Substitutions in a minibinder against a Rothia aerolata DUF559 protein

A phenylalanine at the end of a short helix, next to a leucine and near a tryptophan, marks the binding site on this target, a DUF559 domain-containing protein from Rothia aerolata. All structures and outcomes here are computational predictions, and none has been tested experimentally.

Target sequence: MSAKAESPGESLTRAVLINMGVKFIEQYPVYVGYRGYRVDFYLPDYNIIIEFDGDIKYSQFGNQTDVEQNERYREKVLQNAGFLVYRTSWNKVLFSPAQVEAEIWNLIKNAPRRMG

Starting binder, 86 residues: SLEELIKEFSPDTLELVAEVGATIKENPEVTPEDIKRAVNMIALVDPQFKEVAERIMRFAKRLGLSVDEVYRLFKELFEKALEEAQ

The two are predicted to dock like this:
Amino acid sequence: MSAKAESPGESLTRAVLINMGVKFIEQYPVYVGYRGYRVDFYLPDYNIIIEFDGDIKYSQFGNQTDVEQNERYREKVLQNAGFLVYRTSWNKVLFSPAQVEAEIWNLIKNAPRRMG
Amino acid sequence: SLEELIKEFSPDTLELVAEVGATIKENPEVTPEDIKRAVNMIALVDPQFKEVAERIMRFAKRLGLSVDEVYRLFKELFEKALEEAQ
Repeated sequence: MSAKAESPGESLTRAVLINMGVKFIEQYPVYVGYRGYRVDFYLPDYNIIIEFDGDIKYSQFGNQTDVEQNERYREKVLQNAGFLVYRTSWNKVLFSPAQVEAEIWNLIKNAPRRMG
Repeated sequence: SLEELIKEFSPDTLELVAEVGATIKENPEVTPEDIKRAVNMIALVDPQFKEVAERIMRFAKRLGLSVDEVYRLFKELFEKALEEAQ
């Protein structure tokens, strides 16, 4: 049983990945230079990062623009390091989980060739 | 009652069920099929919710509720869970 606090959205995203039958690693550390990131899910066979983007746009706690800019910066850093990055949301995992699967399969089909 | 079922939820389950309620609130065009998908997704990852959902389904069957009426009950459950979590 996991000792880490896991968000409910990450749990739903895990269920989608399990249903797809793809190999994944949770809470995977990624280092770019001296910066360390912990991504929600990593698909090692395809070099794909999967993240659940908690419904920040429904929150009025902080500055939504600053949060979005930080998420875009993080995504860009990871993409520049060679990862494909897929982000999903509450809306998608709850109401359109088949679309989430299809979008991830599409990334897998279009991923750069990897040796076995 | 739905309020009694909601009070049975652990804090983790309540948070999850309440997030569904928040998502519904942000999407007013939610259909019965959307509710069905959400129920299925939550039941897949949360055993406590699965048990409660099964109890609701058995109750609905005894009363002869339509599919749409059943998913309106689940919508109300999600919305009341959001109220309880606030």

The binder initially uses its second helix to cover target P8, W90, L94 and F95, and its third to meet L12, L94, F95 and P97. Each variant is built on and compared with the reference, meaning the best design so far.

1. Introduced into this binder, A38V+L44H is a large predicted setback for binding. Binder A38, in helix 3, lies against target L94 and F95 and shares a backbone hydrogen bond with L94, while binder L44 only grazes target A15. The variant has no reliable bound structure. Valine may crowd the close backbone approach, but this pair cannot separate the two effects.

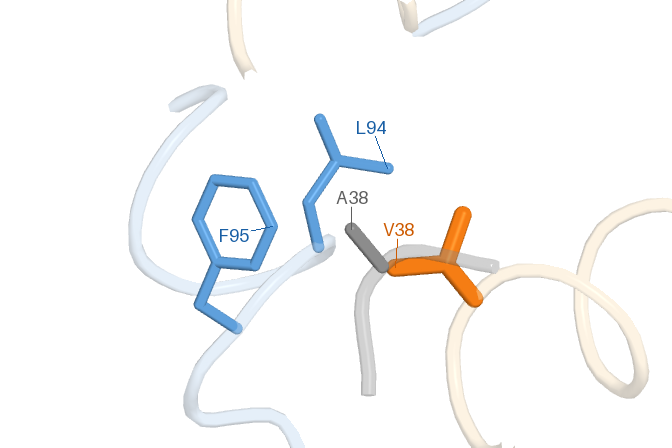
A38V beside target L94 and F95, with the old side chain gray, the new one orange and target residues blue. These views use one predicted model apiece and draw its polar contacts as dashes; the text follows the consensus of the predictions, so the two can differ.

2. N27K+L44Y is expected to impair binding severely. Binder N27, in the loop after helix 2, hydrogen-bonds to target N91, and after the change the complex cannot be modelled with confidence. Lysine is longer and cannot accept a hydrogen bond, while tyrosine adds bulk near target A15. Either could be responsible.

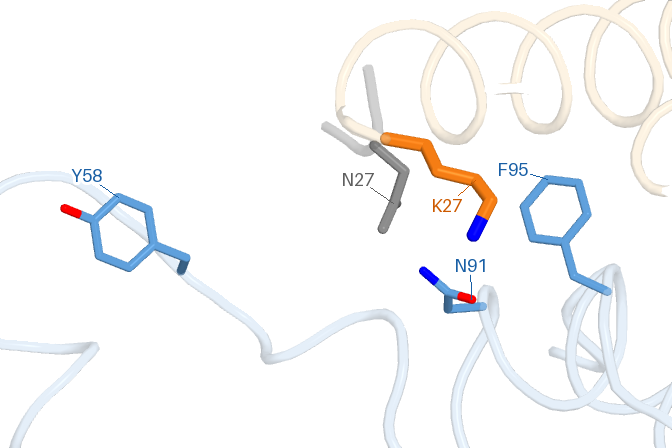
N27K with target Y58, N91 and F95.

3. Within the binder, the E15W+L44W change sharply decreases predicted affinity. Binder E15, in helix 2, rests on target P8, and L44 sits at the margin by target A15. Tryptophan offers a broad nonpolar face at both positions, yet no convincing binding mode emerges, perhaps because one or both rings lack room.

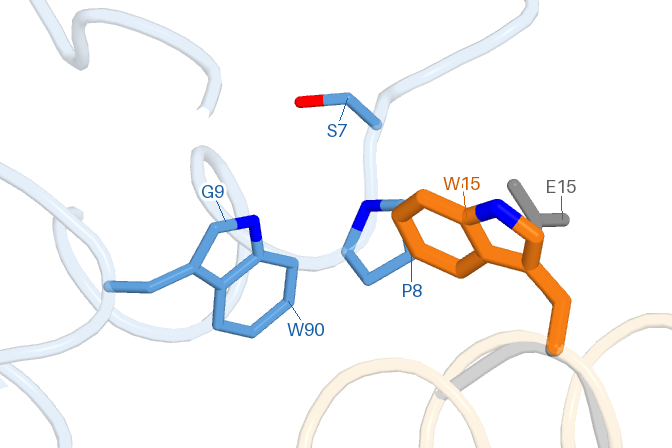
E15W, with the variant laid onto the earlier design's pose, near target S7, P8, G9 and W90.

4. In the E26D+R37K variant, modelled recognition of the target is far poorer than in the reference. Binder E26, in helix 2, has no consistent target partner, and R37, in helix 3, only brushes target L94 and F95. Both substitutions preserve charge, yet the binder's placement becomes uncertain. These sparse contacts do not explain the loss.

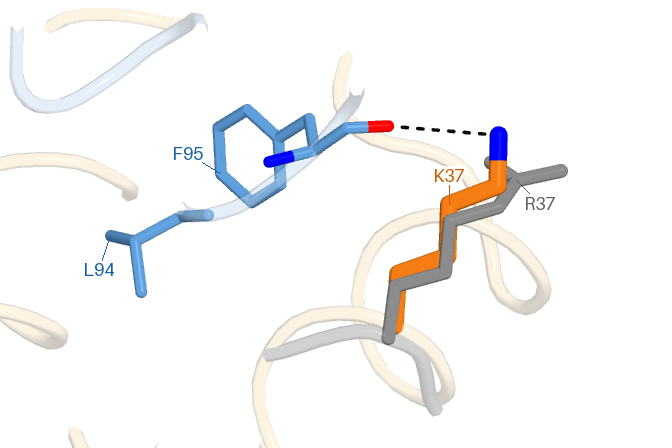
R37K beside target L94 and F95.

5. With E15F, the predicted interface is much worse than that of the reference. The contact of binder E15 with target P8 gives way to a complex with no dependable arrangement. Aromatic rings often stack well on proline, but this result and the earlier tryptophan variant suggest that a flexible, polar side chain suits the position better.

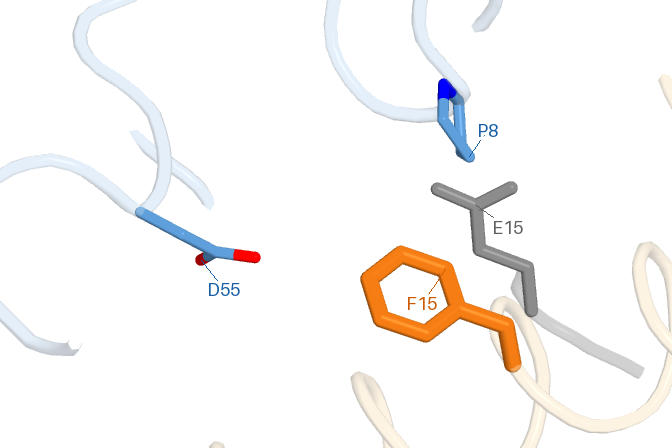
E15F near target P8 and D55.

6. M41V is a major setback for predicted binding. Binder M41, in helix 3, spans target L12 and P97, whereas the valine variant finds no trustworthy placement. A short, branched side chain probably cannot bridge the two as flexible methionine does.

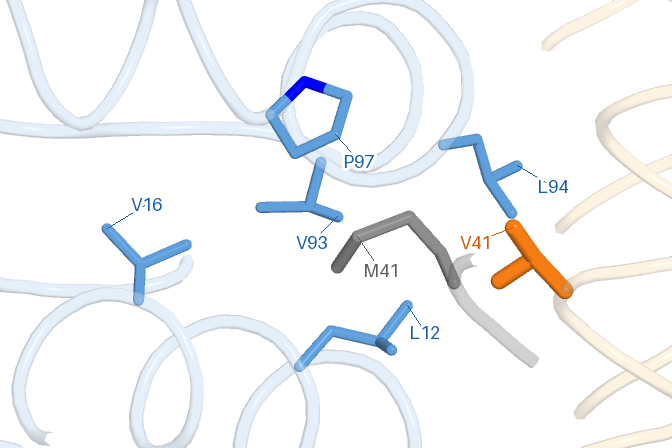
M41V among target L12, V16, V93, L94 and P97.

7. I24W is computed to impair binding heavily. Binder I24, in helix 2, just reaches target F95. A tryptophan might in principle enlarge that contact, but no credible complex forms. The ring may instead disturb the binder's own packing beside F95.

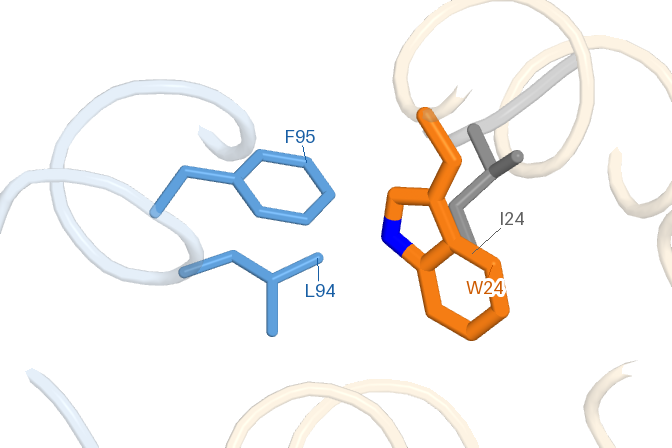
I24W beside target L94 and F95.

8. On its own, the A38V change greatly decreases predicted affinity. The bound structure is again unreliable, so this substitution is damaging even without L44H. The likely reason is space: alanine lets helix 3 come close enough to hydrogen-bond with the target L94 backbone, and two extra methyl groups could prevent that.

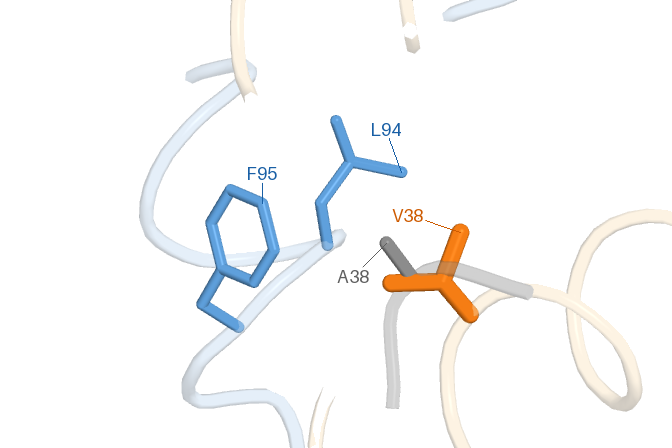
A38V next to target L94 and F95.

9. In the I24F variant, predicted recognition falls far below that of the reference. The light touch of binder I24 on target F95 is replaced by no well-defined binding mode. Two aromatic residues have now fared badly here, which suggests that the position has little room for a ring.

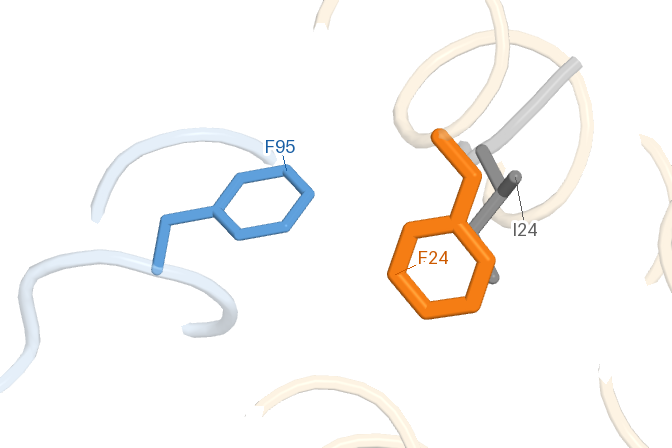
I24F beside target F95.

10. For T23V, the modelled interface is worse than that of the reference. Binder T23, in helix 2, nestles against target W90, L94 and F95, and valine keeps all those partners. The two side chains have nearly the same shape, so the difference plausibly lies in the threonine hydroxyl, although no lost hydrogen bond is evident. Binding is predicted to prefer some polarity here.

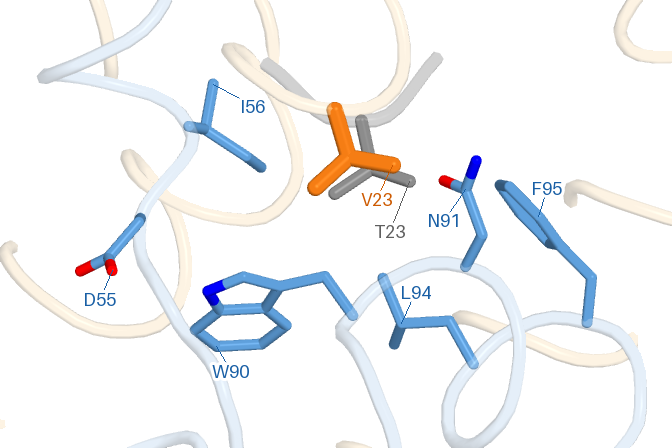
T23V among target D55, I56, W90, N91, L94 and F95.

11. Introduced into helix 3, D34Q is a predicted improvement for binding. Both the old and new binder residues lie against target F95, so the gain involves no new partner. Glutamine removes a negative charge beside the aromatic ring, reaches farther and generally suits a helix better, any of which might help. This variant becomes the reference.

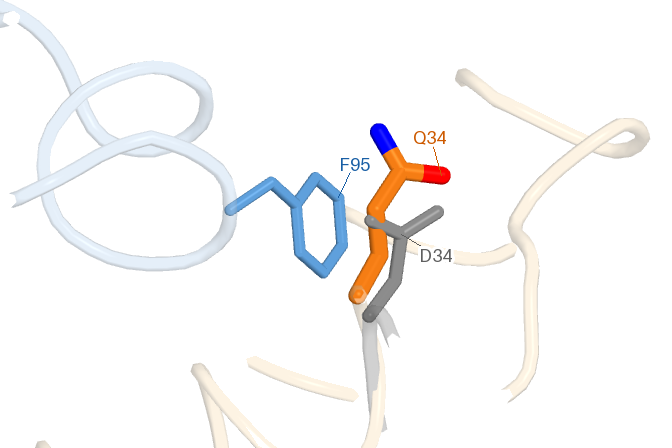
D34Q beside target F95.

12. L44Q+Y71Q is expected to improve binding further. Binder L44 has no steady contact in the reference, but Q44 hydrogen-bonds to target N19. Binder position 71, in helix 5, makes no consistent target contact before or after. Elsewhere, binder E19 loses its hydrogen bond to target W90, and binder R37 its packing on target F95. The new amide pairing is the likelier source of the gain, though the substitutions are not tested separately. Both are carried forward.

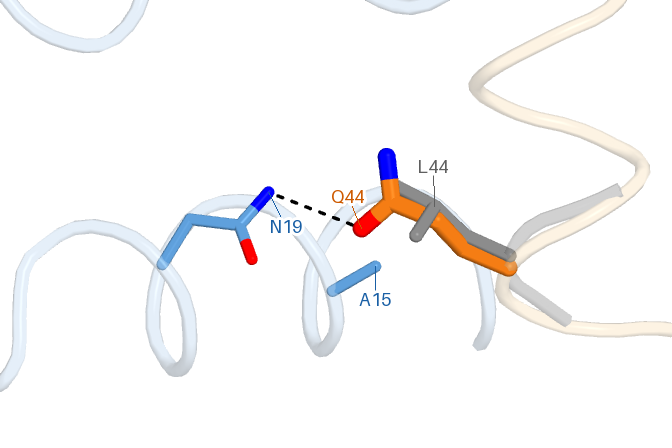
L44Q with target A15 and N19.

13. The Q44N change markedly decreases the binder's predicted affinity. Its hydrogen bond to target N19 disappears, leaving only a faint contact with target A15, and binder R37 slips off target P97. Asparagine has the same amide on a chain one carbon shorter, so reach appears to matter as much as chemistry. The reference keeps Q44.

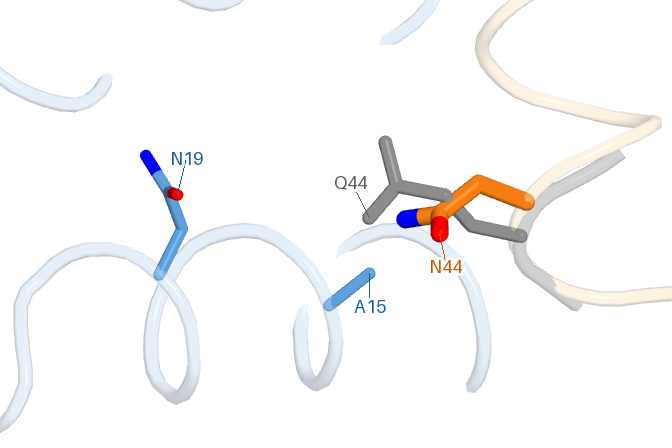
Q44N with target A15 and N19.

14. In the A22E+R37N variant, computed recognition is improved over the reference. Binder position 22, in helix 2, has no steady target contact in either form. Binder N37 retains the arginine's hydrogen bond to the target F95 backbone and its contact with P97, and adds packing on F95. Binder E19 also regains its hydrogen bond to target W90, and binder I24 settles against F95. A compact amide may fit this corner more snugly, but the credit belongs to the pair, and both enter the reference.

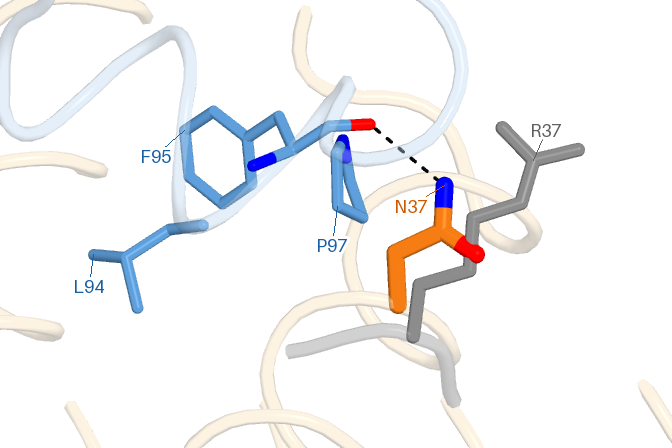
R37N with target L94, F95 and P97.

15. With M41I+Q44N, the predicted interface is worse than that of the reference. Binder I41 keeps target L12 but trades P97 for L94. Binder N44 gives up the hydrogen bond to target N19 and most of the contact with A15. Since Q44N is already unfavorable alone in the previous reference, the isoleucine's own effect is unclear. Neither is kept.

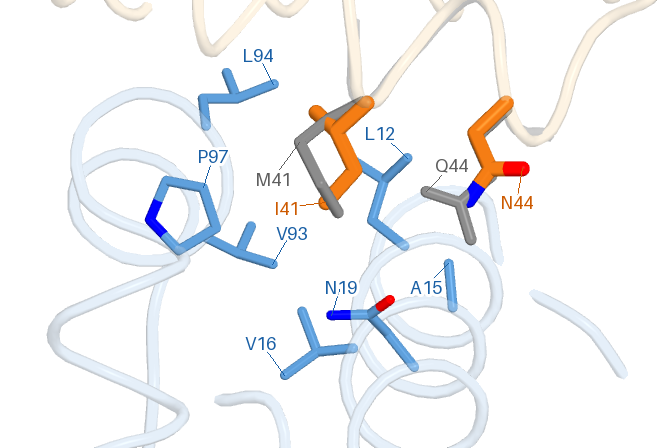
M41I and Q44N among target L12, A15, V16, N19, V93, L94 and P97.

16. E19G+E26N is a roughly neutral change for predicted binding. Binder E19, in helix 2, forms a salt bridge with target K57 and both hydrogen-bonds to and packs against W90, which glycine merely skims. Binder N26 loses the glutamate's marginal contact with K57. Binder T23 gains a hydrogen bond to W90 but leaves N91, while binder L16 and I42 lose contact with target W90 and L12, respectively. The new bond may partly compensate, but the contacts do not fully explain the even result. The reference stands.

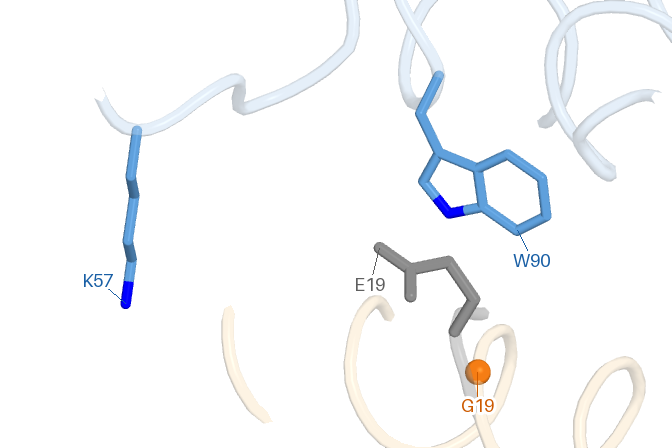
E19G near target K57 and W90.

The best design is variant 14, which carries A22E+D34Q+R37N+L44Q+Y71Q. It is predicted to bind far better than the starting design, with a confidently modelled interface.

Final binder: SLEELIKEFSPDTLELVAEVGETIKENPEVTPEQIKNAVNMIAQVDPQFKEVAERIMRFAKRLGLSVDEVQRLFKELFEKALEEAQ

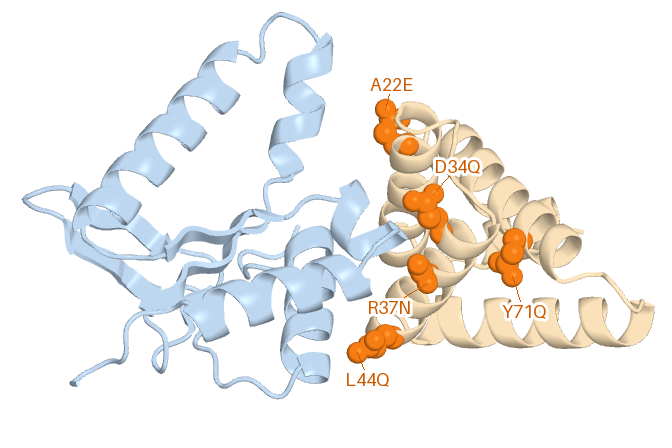
The whole final complex, with the target pale blue, the binder pale orange and side chains that differ from the start as orange spheres.

The predictions favor a binder that closely surrounds target L94 and F95. Binder V20, T23, I24, V30, A38 and I42 supply that fit, with small alanine preferred at 38 for the backbone hydrogen bond and threonine preferred over valine at 23. Neutral amides suit the rim: Q34 against F95, and N37 bonding to its backbone. Target L12 is covered by nonpolar binder M41, I42 and V45, with the long methionine also reaching P97. At 44, glutamine is long enough to pair with target N19. Binder L16, E19 and T23 cover target W90, although the salt bridge from E19 to K57 appears dispensable, at least alongside E26N.

The predictions weigh against aromatic rings at binder positions 15 and 24, valine at 38 or 41, and a shortened amide at 44. Rings at 44 also fare poorly, though only ever tested with a second substitution. Overall, the models favor compact nonpolar packing at the center and amides of suitable length around it.